# Side-chain choices in a minibinder against a DUF2283 protein

The starting design was a helical minibinder of 82 residues, modelled against the strands and loops of a DUF2283 domain-containing protein from Pseudomonadota. All structures and outcomes here came from computation, not from an assay.

Target sequence: MMNWRYDHEADAAYLRLTDAKVVESDEVADDIVIDLDADNKIVGIEVLHASRRLADSILHPAAAE

Starting design: NKKIKLLKKRFEFKMKFINEDIEEVLEKFLEFIDSFNDLEELYKNVDKFKEELTKKYKDDEEKQKIIKRMAKYLKFLIKKLQ

Co-folded model of the target and the binder:
Amino acid sequence: MMNWRYDHEADAAYLRLTDAKVVESDEVADDIVIDLDADNKIVGIEVLHASRRLADSILHPAAAE
Amino acid sequence: NKKIKLLKKRFEFKMKFINEDIEEVLEKFLEFIDSFNDLEELYKNVDKFKEELTKKYKDDEEKQKIIKRMAKYLKFLIKKLQ
């Protein structure tokens, strides 16, 4: 299961998809950044203003017991 | 300054995920960011800082690449905060 990492002080979230090194980042939509490896494969996704962009269940999964 | 603090937190958060040994370089970037109280002045000086830091690592091509990517991302974050 892939989990978002959220930092409330930064109001940013990150979903890491692979363990590859990040060699490039690209803002593909407002507040949505993809990180790419050397083969142009997506390593991870960063969301800025995460409290506005992502549902609370993504940001606080432990509280959803 | 609240915007400088937020910028630092976003920069530091992102750097956890680039999967590189960056602690030494990251510390230098955080000190650089802390030396400013104004985002526009910080933005104007990022490229100069990148060049100076790259010279310190002139024999380390991998760190030079890391410094360039970190500087590009810092400029992006500053623009997002205006």
């Amino acid at each position: 299961m892939m989990n978002w990492r959220y930092d409330h002080e930064a109001d940013a979230a990150y979903l890491r998809l692979t363990d590859a090194k990040v060699v490039e980042s690209d803002e593909v939509a407002d507040d949505i950044v993809i990180d790419l490896d050397a083969d142009n494969k997506i390593v991870g996704i960063e969301v800025l203003h995460a409290s506005r962009r992502l549902a609370d269940s993504i940001l606080h999964p432990a509280a959803a017991e | 300054n609240k915007k400088i603090k937020l910028l630092k937190k976003r920069f530091e958060f992102k750097m956890k995920f680039i999967n590189e040994d960056i602690e030494e370089v990251l510390e230098k970037f955080l000190e650089f960011i802390d030396s400013f109280n104004d985002l526009e002045e910080l933005y104007k000086n990022v490229d100069k800082f990148k060049e100076e830091l790259t010279k310190k690592y002139k024999d380390d091509e991998e760190k030079q690449k890391i410094i360039k990517r970190m500087a590009k991302y810092l400029k992006f974050l500053i623009k997002k905060l205006q």

Helix 1 of the binder laid F13 and F17 against target Y14, while K14 paired with target D35 and E46. The following loop ran alongside target residues 19 to 22. Helix 4 placed F76 and L77 on target L48, hydrogen-bonded to target E46 through Y73, and met acidic side chains with K72 and K80.

Residues belong to the binder unless marked as the target's. Each trial was made from the reference, the best design so far, and its changes were carried forward only if it improved on that reference.

## The two helices and the loop after helix 1

In trial 1, the binder with R10L and K72E was predicted to be comparable to the reference. Leucine still rested on target A10 but could not make arginine's hydrogen bond to that backbone, and reversing the charge at position 72 removed the salt bridge to target E24. Neither polar contact appeared essential.

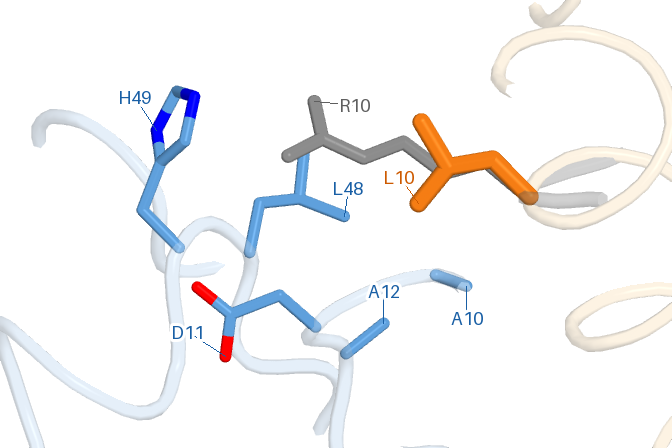
R10L, with the old side chain in gray, the new one in orange, and target A10, D11, A12, L48 and H49 in blue. Each close-up shows one of several predicted models, with close polar atoms joined by dashes; the text counts only contacts that most of the models share.

In trial 2, K16Q and I18Q raised the computed affinity. Q16 only grazed target R5 and R16, where lysine had made no lasting contact. Q18 kept isoleucine's packing on target V22 and added a backbone-to-backbone hydrogen bond with it, while N19 gained a bond to the backbone of target A20. The loop may have settled better against the target, though neither change was tested alone. This variant became the reference.

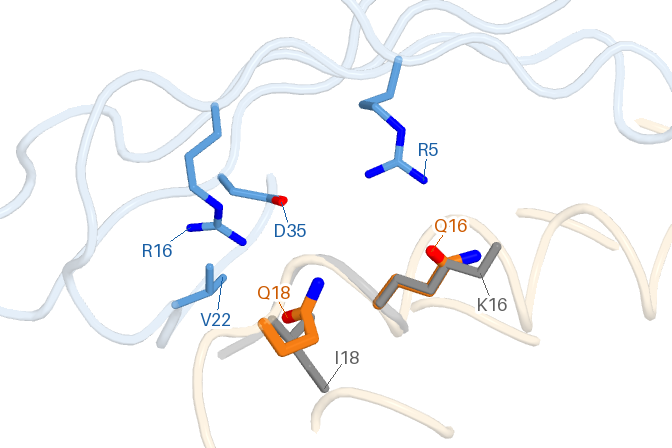
I18Q and K16Q with target R5, R16, V22 and D35.

Trial 3, F17E with F76N, was classed as strongly affinity-reducing in the prediction. E17 still lay against target R5 and Y14 and even formed a salt bridge with the arginine. N76, however, lost phenylalanine's contacts with target E27, V33 and L48, and the loop lost hydrogen bonds. A new charge pair apparently could not make up for the loss of nonpolar surface.

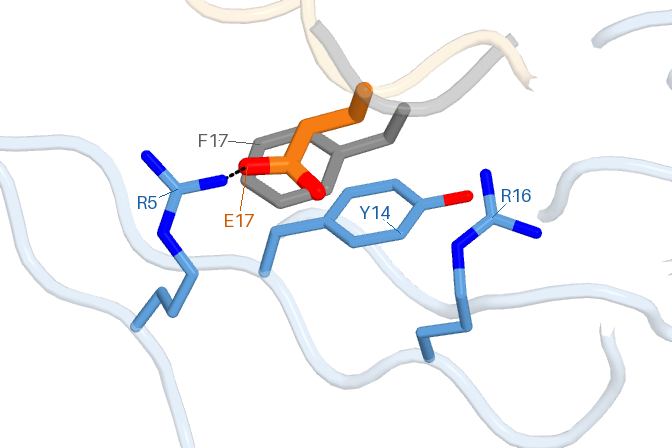
F17E with target R5, Y14 and R16.

Against the reference, Q18H and E20I in trial 4 were predicted to make a far poorer binder. Both positions kept their packing partners, target V22 and K21 respectively, but the backbone bond at position 18 disappeared and N19 let go of target D19 and A20. The changes seemed to disturb the residue between them.

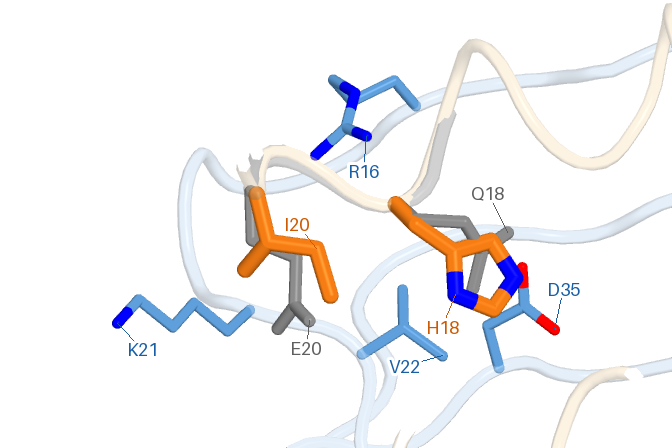
Q18H and E20I with target R16, K21, V22 and D35.

## Around target E46 and L48

In the K14H and N19Y variant of trial 5, modelled binding was weaker than in the reference. Histidine, shorter than lysine and mostly uncharged, hydrogen-bonded to target E46 but gave up the salt bridges to target D35 and E46. Y19 shifted from target D19 and A20 toward target K21 and V22. Leaving the acidic pair without a positive partner was one plausible cost.

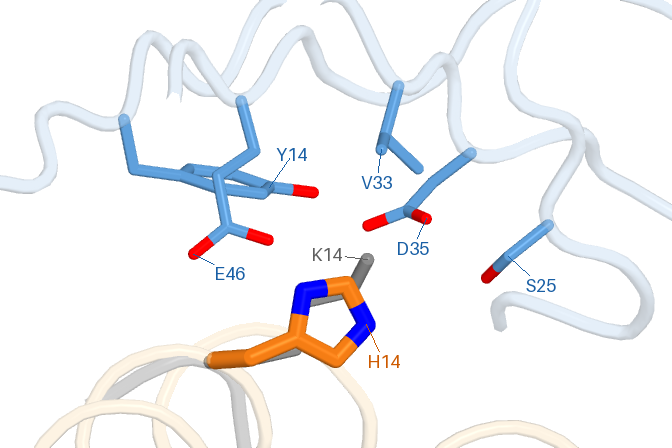
K14H with target Y14, S25, V33, D35 and E46.

Introducing Y73N and L77W in trial 6 sharply lowered predicted binding. The short N73 lost tyrosine's hydrogen bond to target E46 and merely brushed target S25. W77 lay against target E46 and L48, where leucine had only skimmed the latter. Its extra contact may have been too little compensation, or its bulk may itself have been unfavorable.

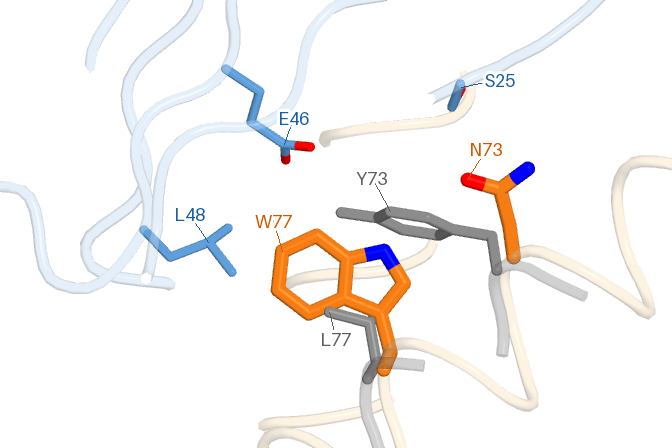
L77W and Y73N with target S25, E46 and L48.

In trial 7, the binder with K14R and K80H was a weaker predicted hit than the reference. Arginine preserved the salt bridges to target D35 and E46 and added a hydrogen bond to target S25. H80 reached the backbone of target D30 but lost lysine's salt bridges to target E27, D30 and D31. That lost charge was a likely cause, although the loop also shed contacts.

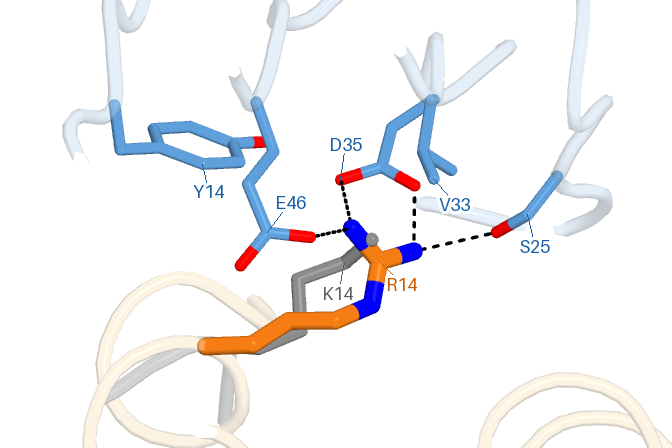
K14R with target Y14, S25, V33, D35 and E46.

## The loop and the packing faces of the helices

In trial 8, Q18R and E20F greatly lowered the computed affinity. R18 still hydrogen-bonded to target V22, though no longer backbone to backbone, and F20 leaned on target K21. N19 again lost hold of target A20. Adding positive charge and removing negative charge beside a target lysine may also have hurt.

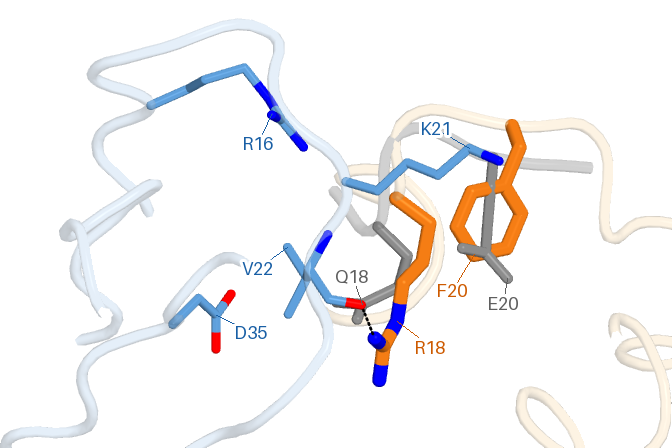
Q18R and E20F with target R16, K21, V22 and D35.

Trial 9, R10M with F76M, was classed as affinity-enhancing in the prediction. M10 stayed on target A10 without arginine's hydrogen bond, and M76 kept target E27 and L48 while releasing target V33. Nearby, R69 gained contact with target E24, and K72 gained a salt bridge to target D26 and a bond to the backbone of target S25. Flexible methionines may have let the binder seat better, but the credit belonged to the pair. Both changes entered the reference.

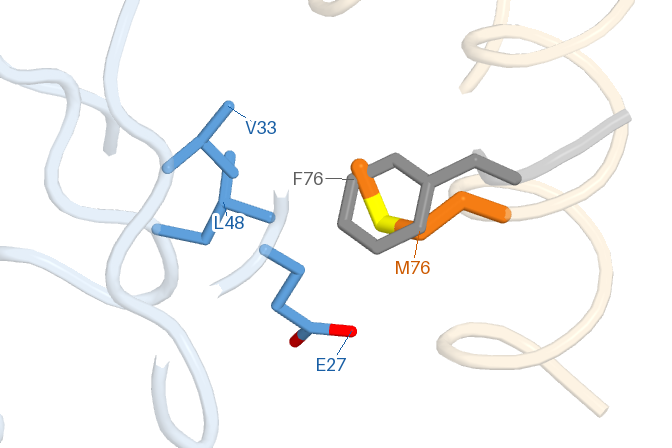
F76M with target E27, V33 and L48.

Against this reference, F13N and N19D in trial 10 were predicted to leave a much poorer binder. F13 had covered target D7, A12, A13 and Y14, whereas asparagine offered only a hydrogen bond to target D7. The binder's new D19 traded contacts with target R16, D19 and A20 for a salt bridge to target K21. Uncovering the patch beneath the ring probably contributed to the loss.

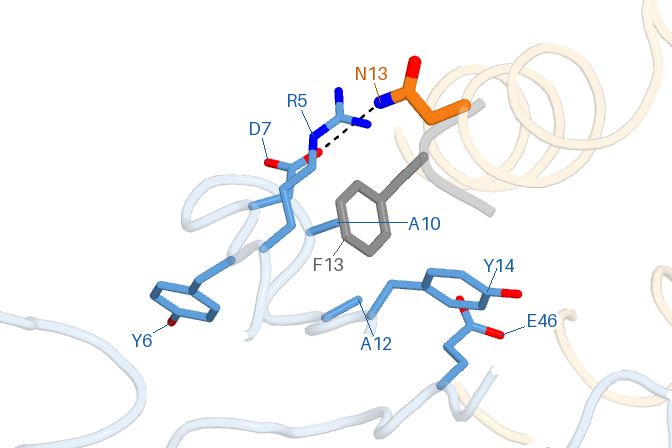
F13N with target residues including R5, D7, A12 and Y14.

## The rim near target residues 21 to 25, and positions beyond it

In the I22T and R69N variant of trial 11, modelled binding was about as strong as in the reference. Position 22 had no steady target contact with either side chain. N69 gave up arginine's bond to the backbone of target V22 and bonded to target S25 instead, which suggested a roughly even exchange.

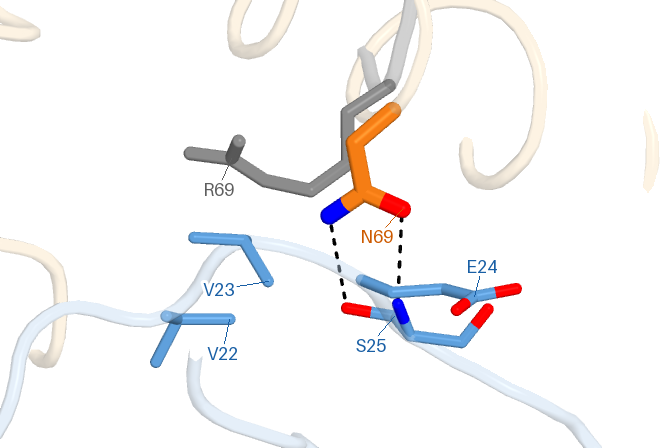
R69N with target V22, V23, E24 and S25.

Introducing I22T and D60S in trial 12 left predicted binding essentially intact. Neither loop position engaged the target before or after. This second neutral result with I22T also supported the idea that R69N had been tolerated in its own right.

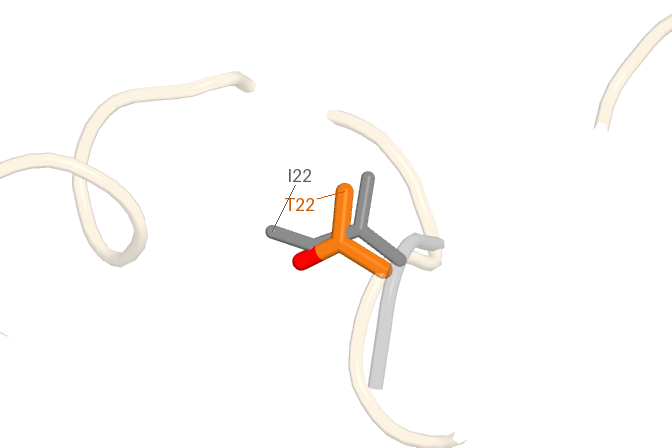
I22T, with no target residue close enough to be drawn.

In trial 13, the binder with E20P and E61K was predicted to be comparable to the reference. Proline lost the contact with target K21, which the binder's N19 and D21 picked up. Position 61, in helix 4, stayed off the target. Q18 lost its backbone bond to target V22 at no evident cost, so losing that bond was unlikely to be the whole explanation of trials 4 and 8.

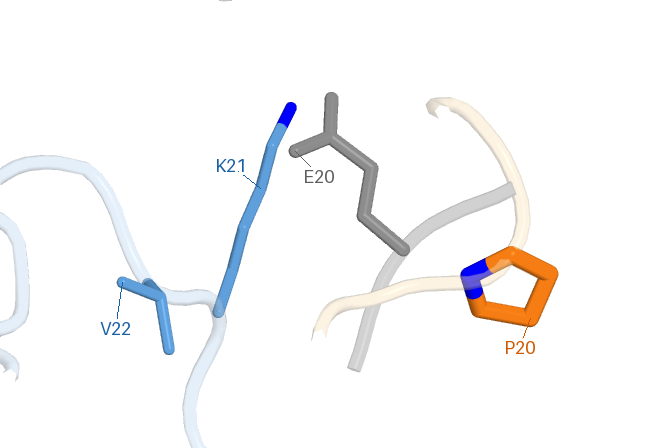
E20P with target K21 and V22.

In trial 14, E20P and K65Q did not appreciably alter the computed affinity. Position 65, also in helix 4, had no stable partner in either form. P20 again left target K21, N19 moved onto it, and Q18 bonded to target D35. The loop seemed to have more than one workable arrangement.

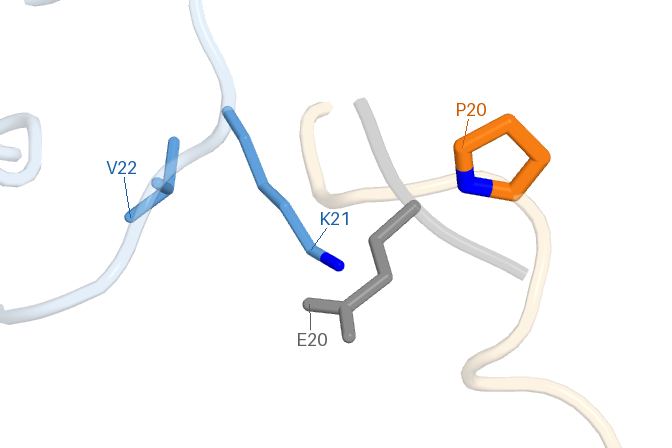
E20P beside target K21 and V22.

## Where the binder crosses the target's strands

Trial 15, F17Y with K72I, was classed as strongly affinity-reducing in the prediction, and the variant could not be placed reliably on the target. In the reference, F17 had rested on target R5 and Y14, and K72 had paired with target E24 and D26. With no trustworthy new contacts, the cause remained open. The tolerance of K72E in trial 1 cast some suspicion on the added hydroxyl at position 17, but K72 had gained partners since then.

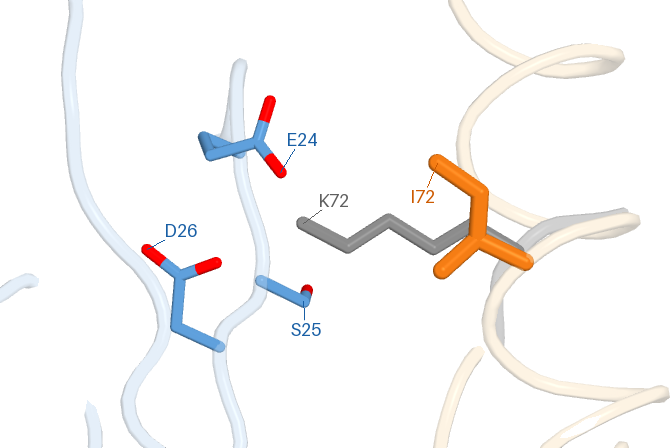
K72I, with the variant laid onto the earlier design's pose, beside target E24, S25 and D26.

Against the reference, K14L and Y73H in trial 16 were predicted to give a far poorer binder. Leucine touched target E46 but could not form salt bridges with it or with target D35. H73 kept a hydrogen bond to target E46 while losing tyrosine's packing there. As in trial 5, the result fitted a need for positive charge at position 14, although the smaller ring may have shared the blame.

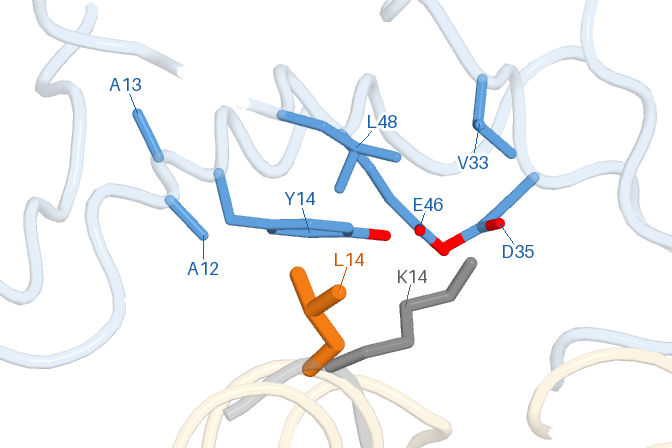
K14L with target residues including Y14, V33, D35 and E46.

In the Y73F and L77F variant of trial 17, modelled binding was much weaker than in the reference. Lacking the hydroxyl, F73 lost the bond to target E46 and lay against target S25. F77 stayed on target L48, but M76 lost its contact there. As in trial 6, the missing hydrogen bond could not be separated from the added bulk at position 77.

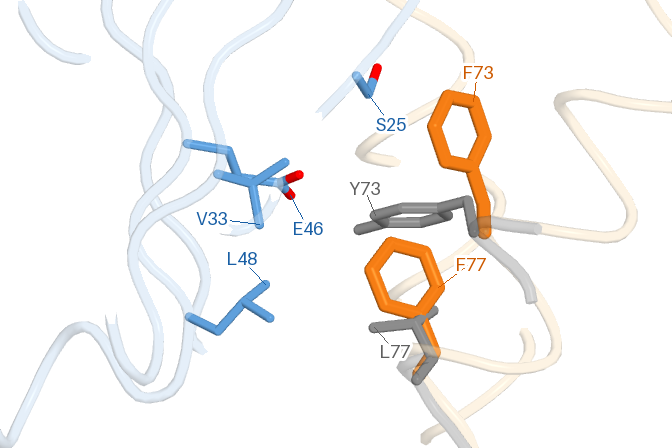
Y73F and L77F with target S25, V33, E46 and L48.

Introducing M10R and Q18M in trial 18 lowered predicted binding. Arginine regained its bond to the backbone of target A10, and M18 kept glutamine's interactions with target V22, so contacts at the changed positions did not explain the decline. Elsewhere, N19 lost its bond to target R16, and R69 lost packing on target V22 and E24.

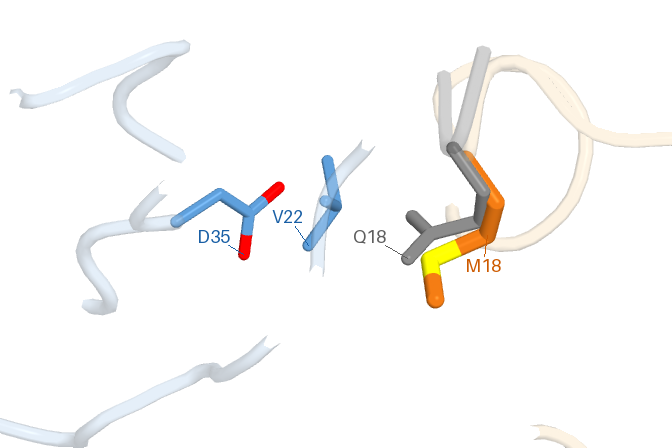
Q18M with target V22 and D35.

## The interface as a whole

The best design was that of trial 9, carrying R10M, K16Q, I18Q and F76M. It was predicted to bind far better than the starting design, with a confidently modelled interface.

Final design: NKKIKLLKKMFEFKMQFQNEDIEEVLEKFLEFIDSFNDLEELYKNVDKFKEELTKKYKDDEEKQKIIKRMAKYLKMLIKKLQ

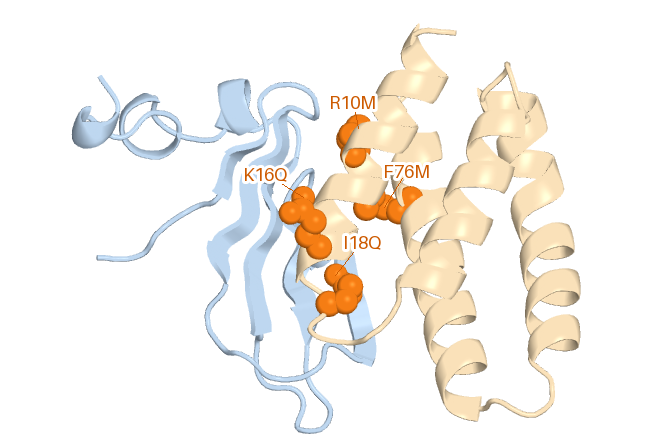
The final complex, with the target in pale blue, the binder in pale orange, and side chains that differ from the start as orange spheres.

Because changes came in pairs, preferences at single positions remained inferences. On helix 1, the predictions favored phenylalanines at 13 and 17 over the surface around target Y14, and a positive side chain at 14 facing target D35 and E46. On helix 4, they favored tyrosine at 73 to bond with target E46, leucine at 77 on target L48, and lysine at 80 among target E27, D30 and D31. Flexible, nonpolar methionines at 10 and 76 were favored together, as were glutamines at 16 and 18, with N19 alongside. Positions 22, 60, 61, 65 and 69 tolerated the changes tried, and position 20 accepted proline.

The predictions argued against polar replacements for the helix 1 phenylalanines, a short polar residue at 76, loss of charge at 14 or 80, and replacing Y73 while enlarging L77. They also disfavored exchanging Q18 while placing a large hydrophobic residue at 20. Overall, they favored a binder that covered the target's nonpolar patches and met its acidic clusters with positive charge.